A glutamate in a loop beside the β-sheet of this alphaproteobacterial PaaI family thioesterase marked the site, with several residues of a 72-residue minibinder converging on it. Next to it lay a hydrophobic patch on the target's strands. All structures and outcomes here were computed, and none was checked by experiment.

Target: MNNSSQSAPPKIDVGKFLPIAIRENLGGAALSVDGDVAMLRYMPGEHLLNPVGIVFGGHIAGMIDDAAALITWFAGGKRPFATAQLSVNFLRAVKPGEALIAAAQLVGAGNRQAFVEVKLTREADGKPVATGSLVQTFTGDIRGDRTGEA

Starting binder: MKERRRFRTEEELRAYIKKNYPSLDFNESPGDKESDPARFAARDPKNPKTYVLFKLFRDADGNYVLDEQLLE

Modelled complex:
Amino acid sequence: MNNSSQSAPPKIDVGKFLPIAIRENLGGAALSVDGDVAMLRYMPGEHLLNPVGIVFGGHIAGMIDDAAALITWFAGGKRPFATAQLSVNFLRAVKPGEALIAAAQLVGAGNRQAFVEVKLTREADGKPVATGSLVQTFTGDIRGDRTGEA
Amino acid sequence: MKERRRFRTEEELRAYIKKNYPSLDFNESPGDKESDPARFAARDPKNPKTYVLFKLFRDADGNYVLDEQLLE
């Protein structure tokens, strides 16, 4: 649960900006947005497996990017953005049917950029499976206060 | 680390959560069974870099069962 005004019986209304179809394809659902942290759960299906039968690292990176998008949208002022940098450490393989918990924290934001850290843990035992570090660039015009842009 | 706790009433559950996780805005309804619990999370008050995953359901006797799992 969270302090981000999520008080109604429905858990999270993520709005139309975030691509729910991508999250659903990853087996994901938002659990909460609370201040500068979003929590999500991913249950990867068999369609996410690599040839050796573990969840493909690109999809793990996608979960991290998706989780970061949720917190940047809500805590970053609901401004359009794009990921400029995504760095992932893969710590443990993920087997099919192993649900994952993402904690995505907005560690800083300004007029042009947001910085997000994500930890992805295995639900069954709470052990970390991956970490991510992201830089996201707000893509909309920063009204007339972009005077310093050279 | 996992811990399982049982409470006879919702008031006892809410008192436990308020005491141990005072910043958590608890507003979840319990799941109907262990295999389909309500899930929510909060920061660990003793270590703000870690999180606790909660699973909440009603058991067959009508108790509120709360699982607390540290996310490392």

That glutamate, target E123, formed salt bridges with binder R39 and K55, while binder Y51, L53 and L71 covered the patch. Each variant was built on the incumbent, the best design so far, and compared with it. Residues below belong to the binder unless assigned to the target.

S23H and L24D changed two loop residues that had no lasting contact with the target. The variant scored below the incumbent and could not be placed reliably. The new aspartate may have been repelled by nearby target D34.

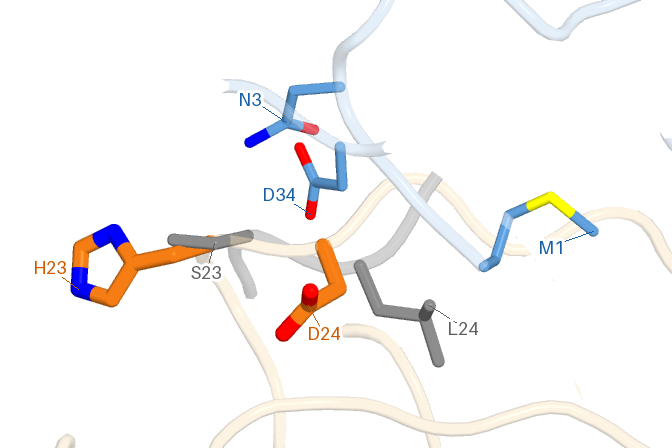
L24D and S23H overlaid on the earlier pose near target M1, N3 and D34, with old side chains gray, new ones orange and target residues blue. Throughout, dashed lines are the polar contacts of just the one model drawn; the description keeps to bonds found in a majority of the models.

N27S, R39Y, A41W and E72T came together. N27 had no steady partner, R39 lay against target R41 and E123, A41 against target M39, and E72 paired with target K127. The set was predicted to impair binding, and no dependable pose emerged. Lost salt bridges or tryptophan's bulk could have been responsible.

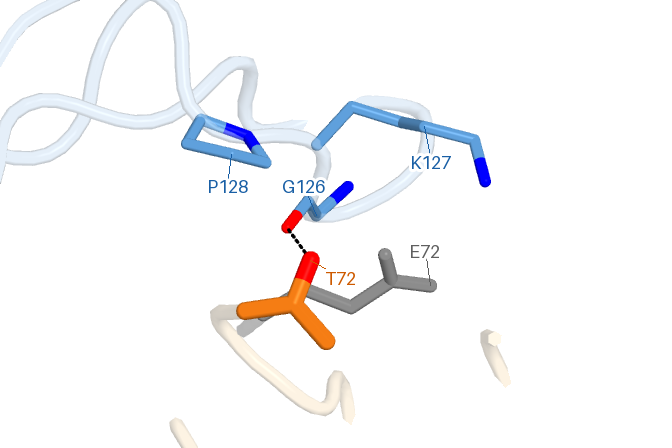
E72T with target G126, K127 and P128.

In L24F, A41S, L53F and Q69F, only L24 had been free of contacts. A41 had rested on target M39, L53 on target I101 and E123, and Q69 had hydrogen-bonded to the backbone of target E123 and A124. The modelled interaction got much weaker, with no settled placement. Perhaps the rings at 53 and 69 crowded the glutamate's loop.

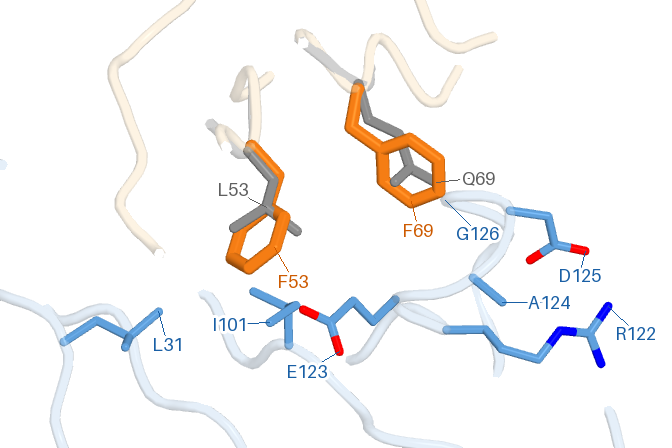
L53F and Q69F overlaid on the earlier pose, near target I101, E123, A124 and D125.

S23Y and L70Y replaced an unengaged serine and a leucine that grazed target G126. The variant scored level with the incumbent, which stayed. Neither tyrosine found a partner. In a shifted pose, A41 reached target L31 while K55 left target E123, suggesting that this salt bridge was dispensable.

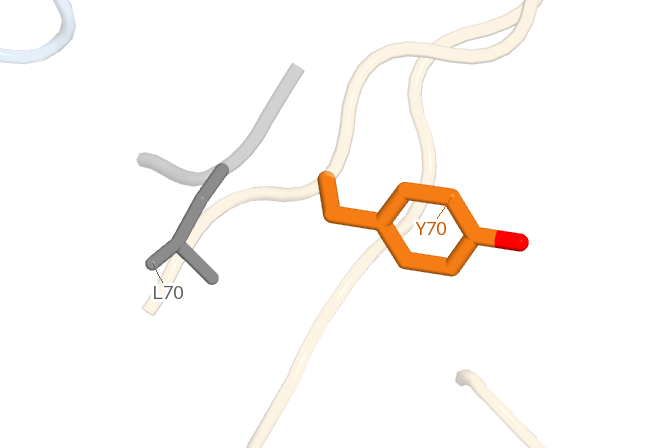
L70Y, with no target residue close enough to draw.

L24F was paired with L71I, at a leucine seated on target I101 and T121. Predicted binding was essentially unchanged. F24 found no steady contact, I71 only brushed target T121, and the binder shifted, so this edge of the patch seemed tolerant.

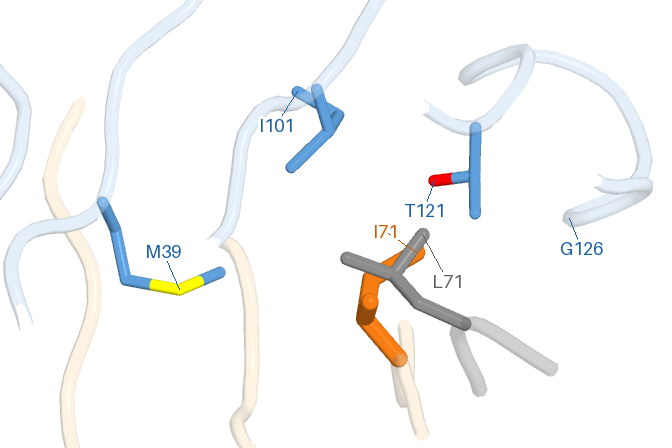
L71I with target M39, I101, T121 and G126.

E28L and Y51F altered a glutamate paired with target K11 and a tyrosine lying across target V37, M39 and A103. The modelled interaction was about as strong as before. F51 retained target V37 and M39 as the pose moved, so the ring probably mattered more than its hydroxyl.

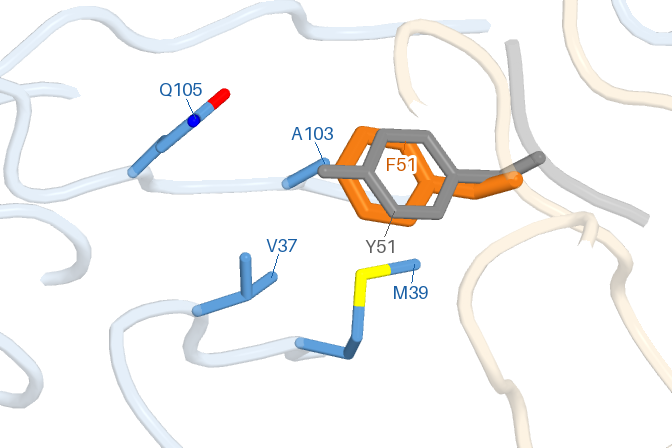
Y51F with target V37, M39, A103 and Q105.

R43Y and K55Y replaced the salt-bridge partners of target D36 and E123, respectively. They were predicted to destabilize the complex greatly, and the pose became uncertain. Since the K55 bridge had been lost before without cost, suspicion fell on R43Y, though tyrosine might also have fitted poorly at 55.

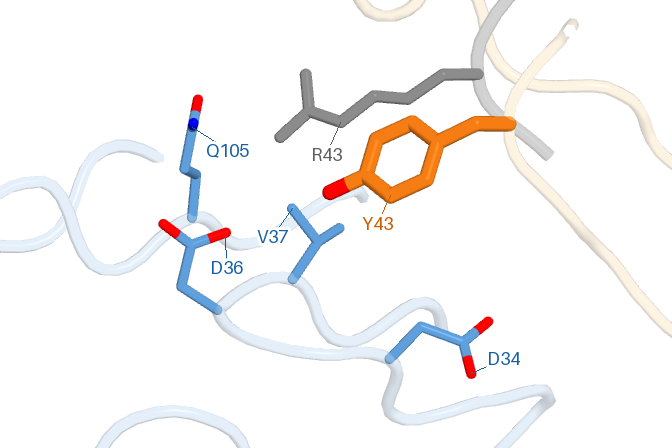
R43Y with target D34, D36, V37 and Q105.

R6T and S29E changed a strand residue and a loop residue, neither in steady contact. The variant scored above the starting design and became the incumbent. The new residues stayed unengaged, and K2 and Q69 each lost a hydrogen bond to the target's backbone, so the contacts did not explain the gain.

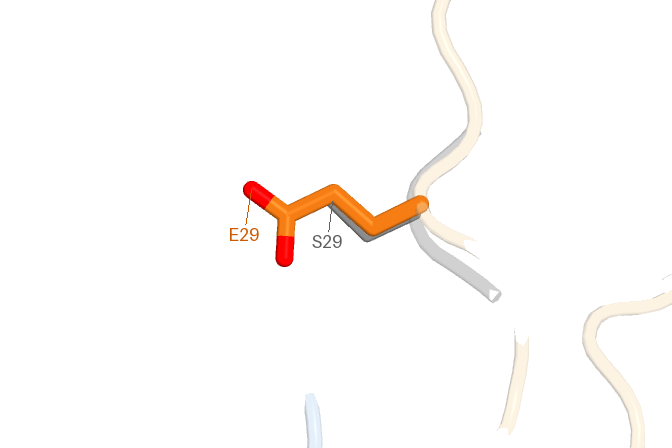
S29E, with no target residue in drawing range.

S35D, F40L, A41G and K55M followed. S35 and F40 had no steady partners, whereas A41 touched target M39 and K55 bridged to target E123. The set was predicted to improve binding and was carried forward. G41 made a backbone hydrogen bond to target S32, L40 brushed target L31 and S32, and M55 grazed target E123. Trimming the second strand may have let it sit closer, though no mutation was isolated.

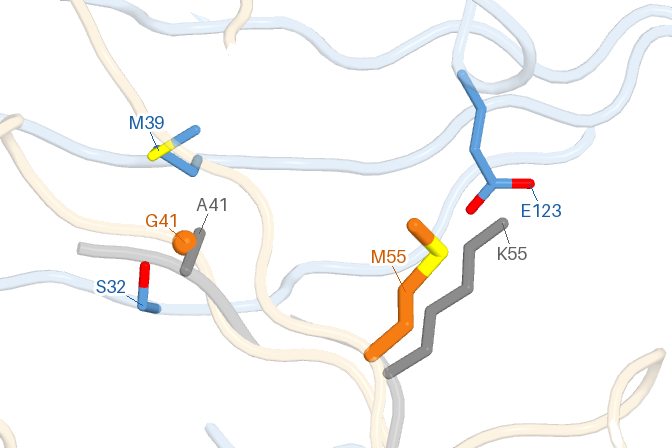
A41G and K55M with target S32, M39 and E123.

R8K and D25L affected two loop residues without lasting target contacts. The variant scored far below the incumbent and had no reliable pose. The old contacts offered no explanation.

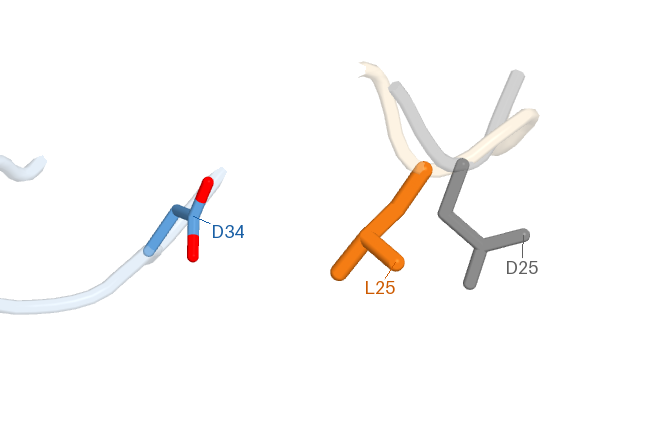
D25L overlaid on the earlier pose, near target D34.

D25L was then combined with L70I, at a leucine that skimmed target D125 and G126. The pair was expected neither to help nor to hurt, and was not kept. The binder shifted, L25 formed a main-chain hydrogen bond with target V33, and R39 settled against target L31 and E123, while Q69 came off target D125. Leucine at 25 therefore seemed tolerable, pointing to R8K or that particular pairing for the preceding loss.

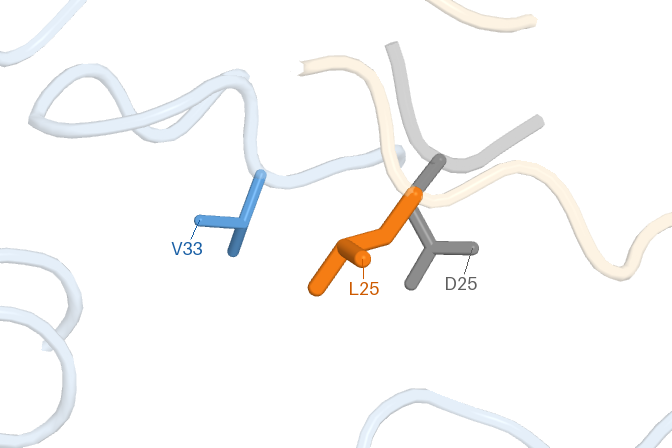
D25L beside target V33, with the old binder overlaid on the new pose.

E28V, at a glutamate that by now had no steady partner, was tried with the same L70I. The predicted stability of the complex hardly moved. V28 stayed unengaged and I70 skimmed the same residues as leucine had, consistent with both positions being peripheral.

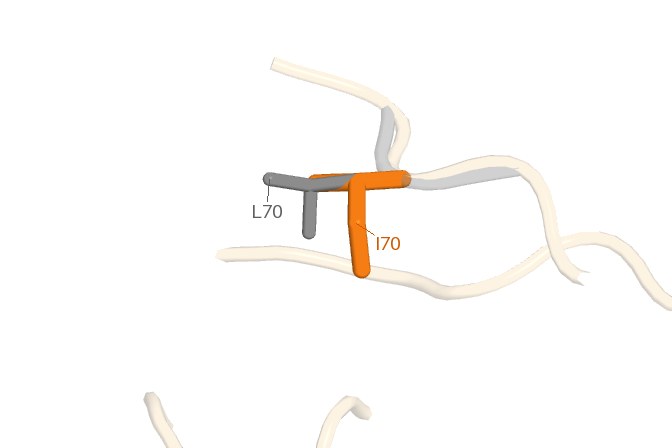
L70I, with no target residue near enough to show.

R39I and M55I replaced the arginine bridging to target E123 and the methionine grazing it. They were predicted to impair binding severely, leaving no trustworthy placement. Short, branched hydrocarbons probably left that carboxylate without a partner, a cost that relieving the repulsion between binder R39 and target R41 could not repay.

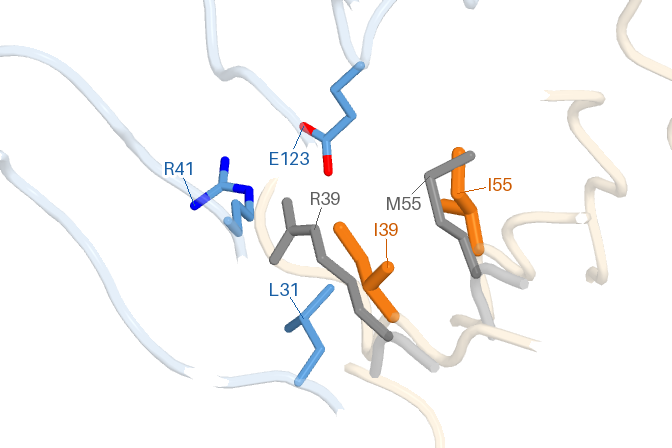
R39I and M55I overlaid on the earlier pose, with target L31, R41 and E123.

D25L and E28V were next made together, both at loop residues lacking steady contacts. The modelled interaction got stronger, and this became the incumbent. In the shifted pose, L25 again bonded to the backbone of target V33, L24 met target D34, and R39 lay against target L31 and E123. Removing two negative charges may have eased the approach to an acidic stretch of the target, since neither mutation had helped alongside L70I.

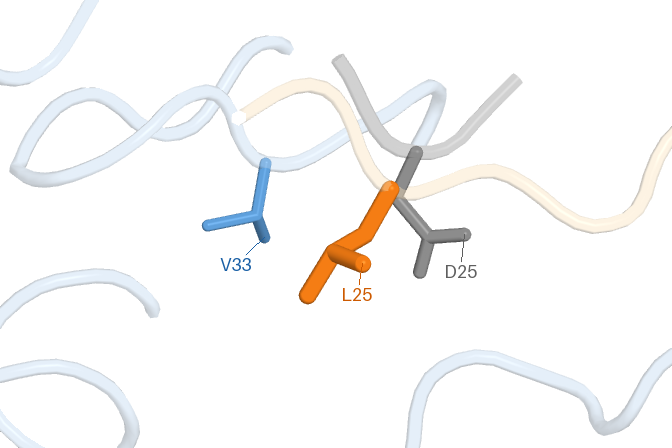
D25L and target V33, with the old binder superposed on the new pose.

G31S and D44N changed two more loop residues with no steady hold on the target. They were predicted to stabilize the complex, and both were kept. Neither made a lasting contact, but N27 now rested on target I12, suggesting an indirect effect on loop shape.

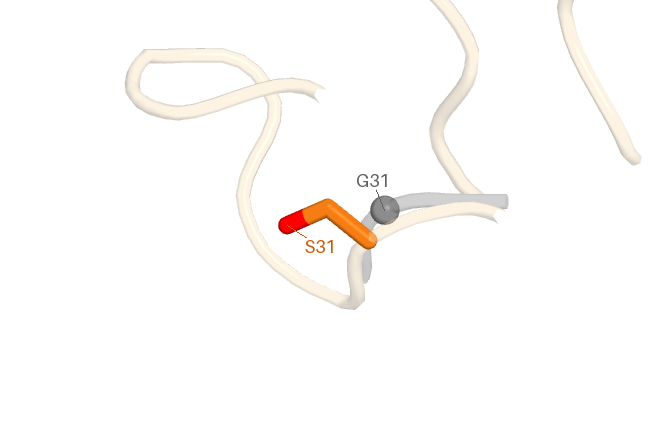
G31S, with no target residue close enough to appear.

S23G, R39Y, P48G and E72Q were made as a group. S23 had brushed target V33 to G35, P48 had been unengaged, and R39 and E72 had bridged to target E123 and K127, respectively. The variant scored far below the incumbent. Y39 kept the packing and hydrogen-bonded to target R41 and E123, and Q72 kept its backbone bonds, but both salt bridges were gone. L25 also left target F74, and N27 left target I12. Neutral side chains apparently could not stand in for the charges, though the glycines may also have loosened the loops.

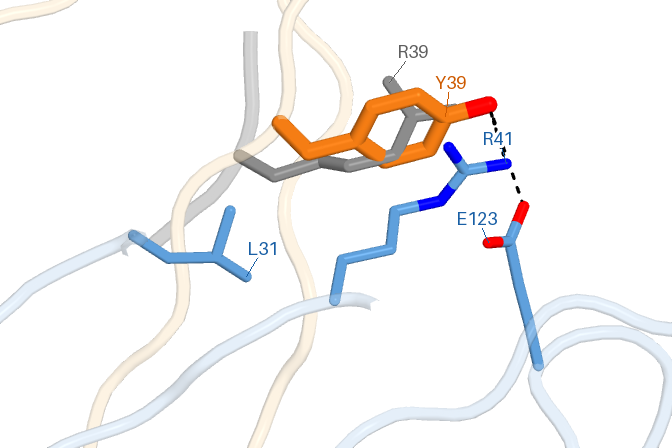
R39Y with target L31, R41 and E123.

L24V and Q69Y replaced a leucine resting on target D34 and the glutamine bonded to the backbone of target E123. The pair was expected to hurt binding badly. Both new residues made only glancing contacts, and the shifted binder lost its hold on target V33, F74 and I12. A shorter side chain at 24 or the missing hydrogen bond at 69 could have unseated it.

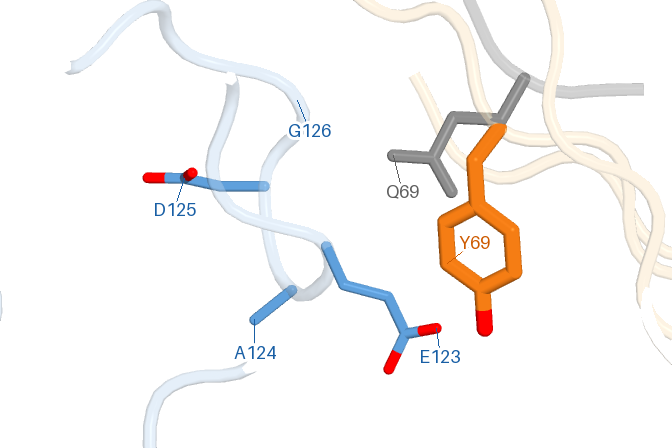
Q69Y with target E123, A124, D125 and G126.

The best design thus carried R6T, D25L, E28V, S29E, G31S, S35D, F40L, A41G, D44N and K55M. It scored far above the start, with a confidently predicted interface.

Final binder: MKERRTFRTEEELRAYIKKNYPSLLFNVEPSDKEDDPARLGARNPKNPKTYVLFMLFRDADGNYVLDEQLLE

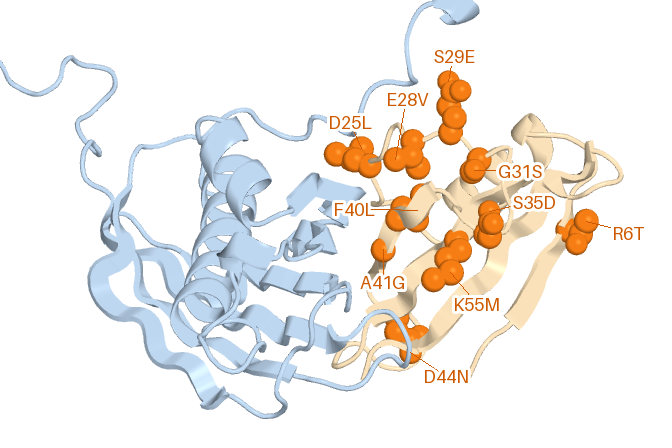
The final complex, with the target pale blue, the binder pale orange and side chains that differ from the start as orange spheres.

The predictions favored a hydrophobic centre ringed by complementary charges. The centre had an aromatic ring at 51 over target V37, M39 and A103, with leucines at 53 and 71 on target I101. Around it, R39 paired with target E123, R43 with target D36, and E72 with target K127, while Q69 bonded to the target's backbone and methionine sufficed at 55. Along the other edge, the favored design had glycine at 41 beside target S32, leucines at 24 and 25 against target D34 and F74, and N27 on target I12.

The changes to avoid were uncharged replacements at 39, 43 or 72, aromatic rings at 69, and probably an acid at 24. Each appeared only in variants that scored below the incumbent, but always with other mutations, so their individual costs remained inferences.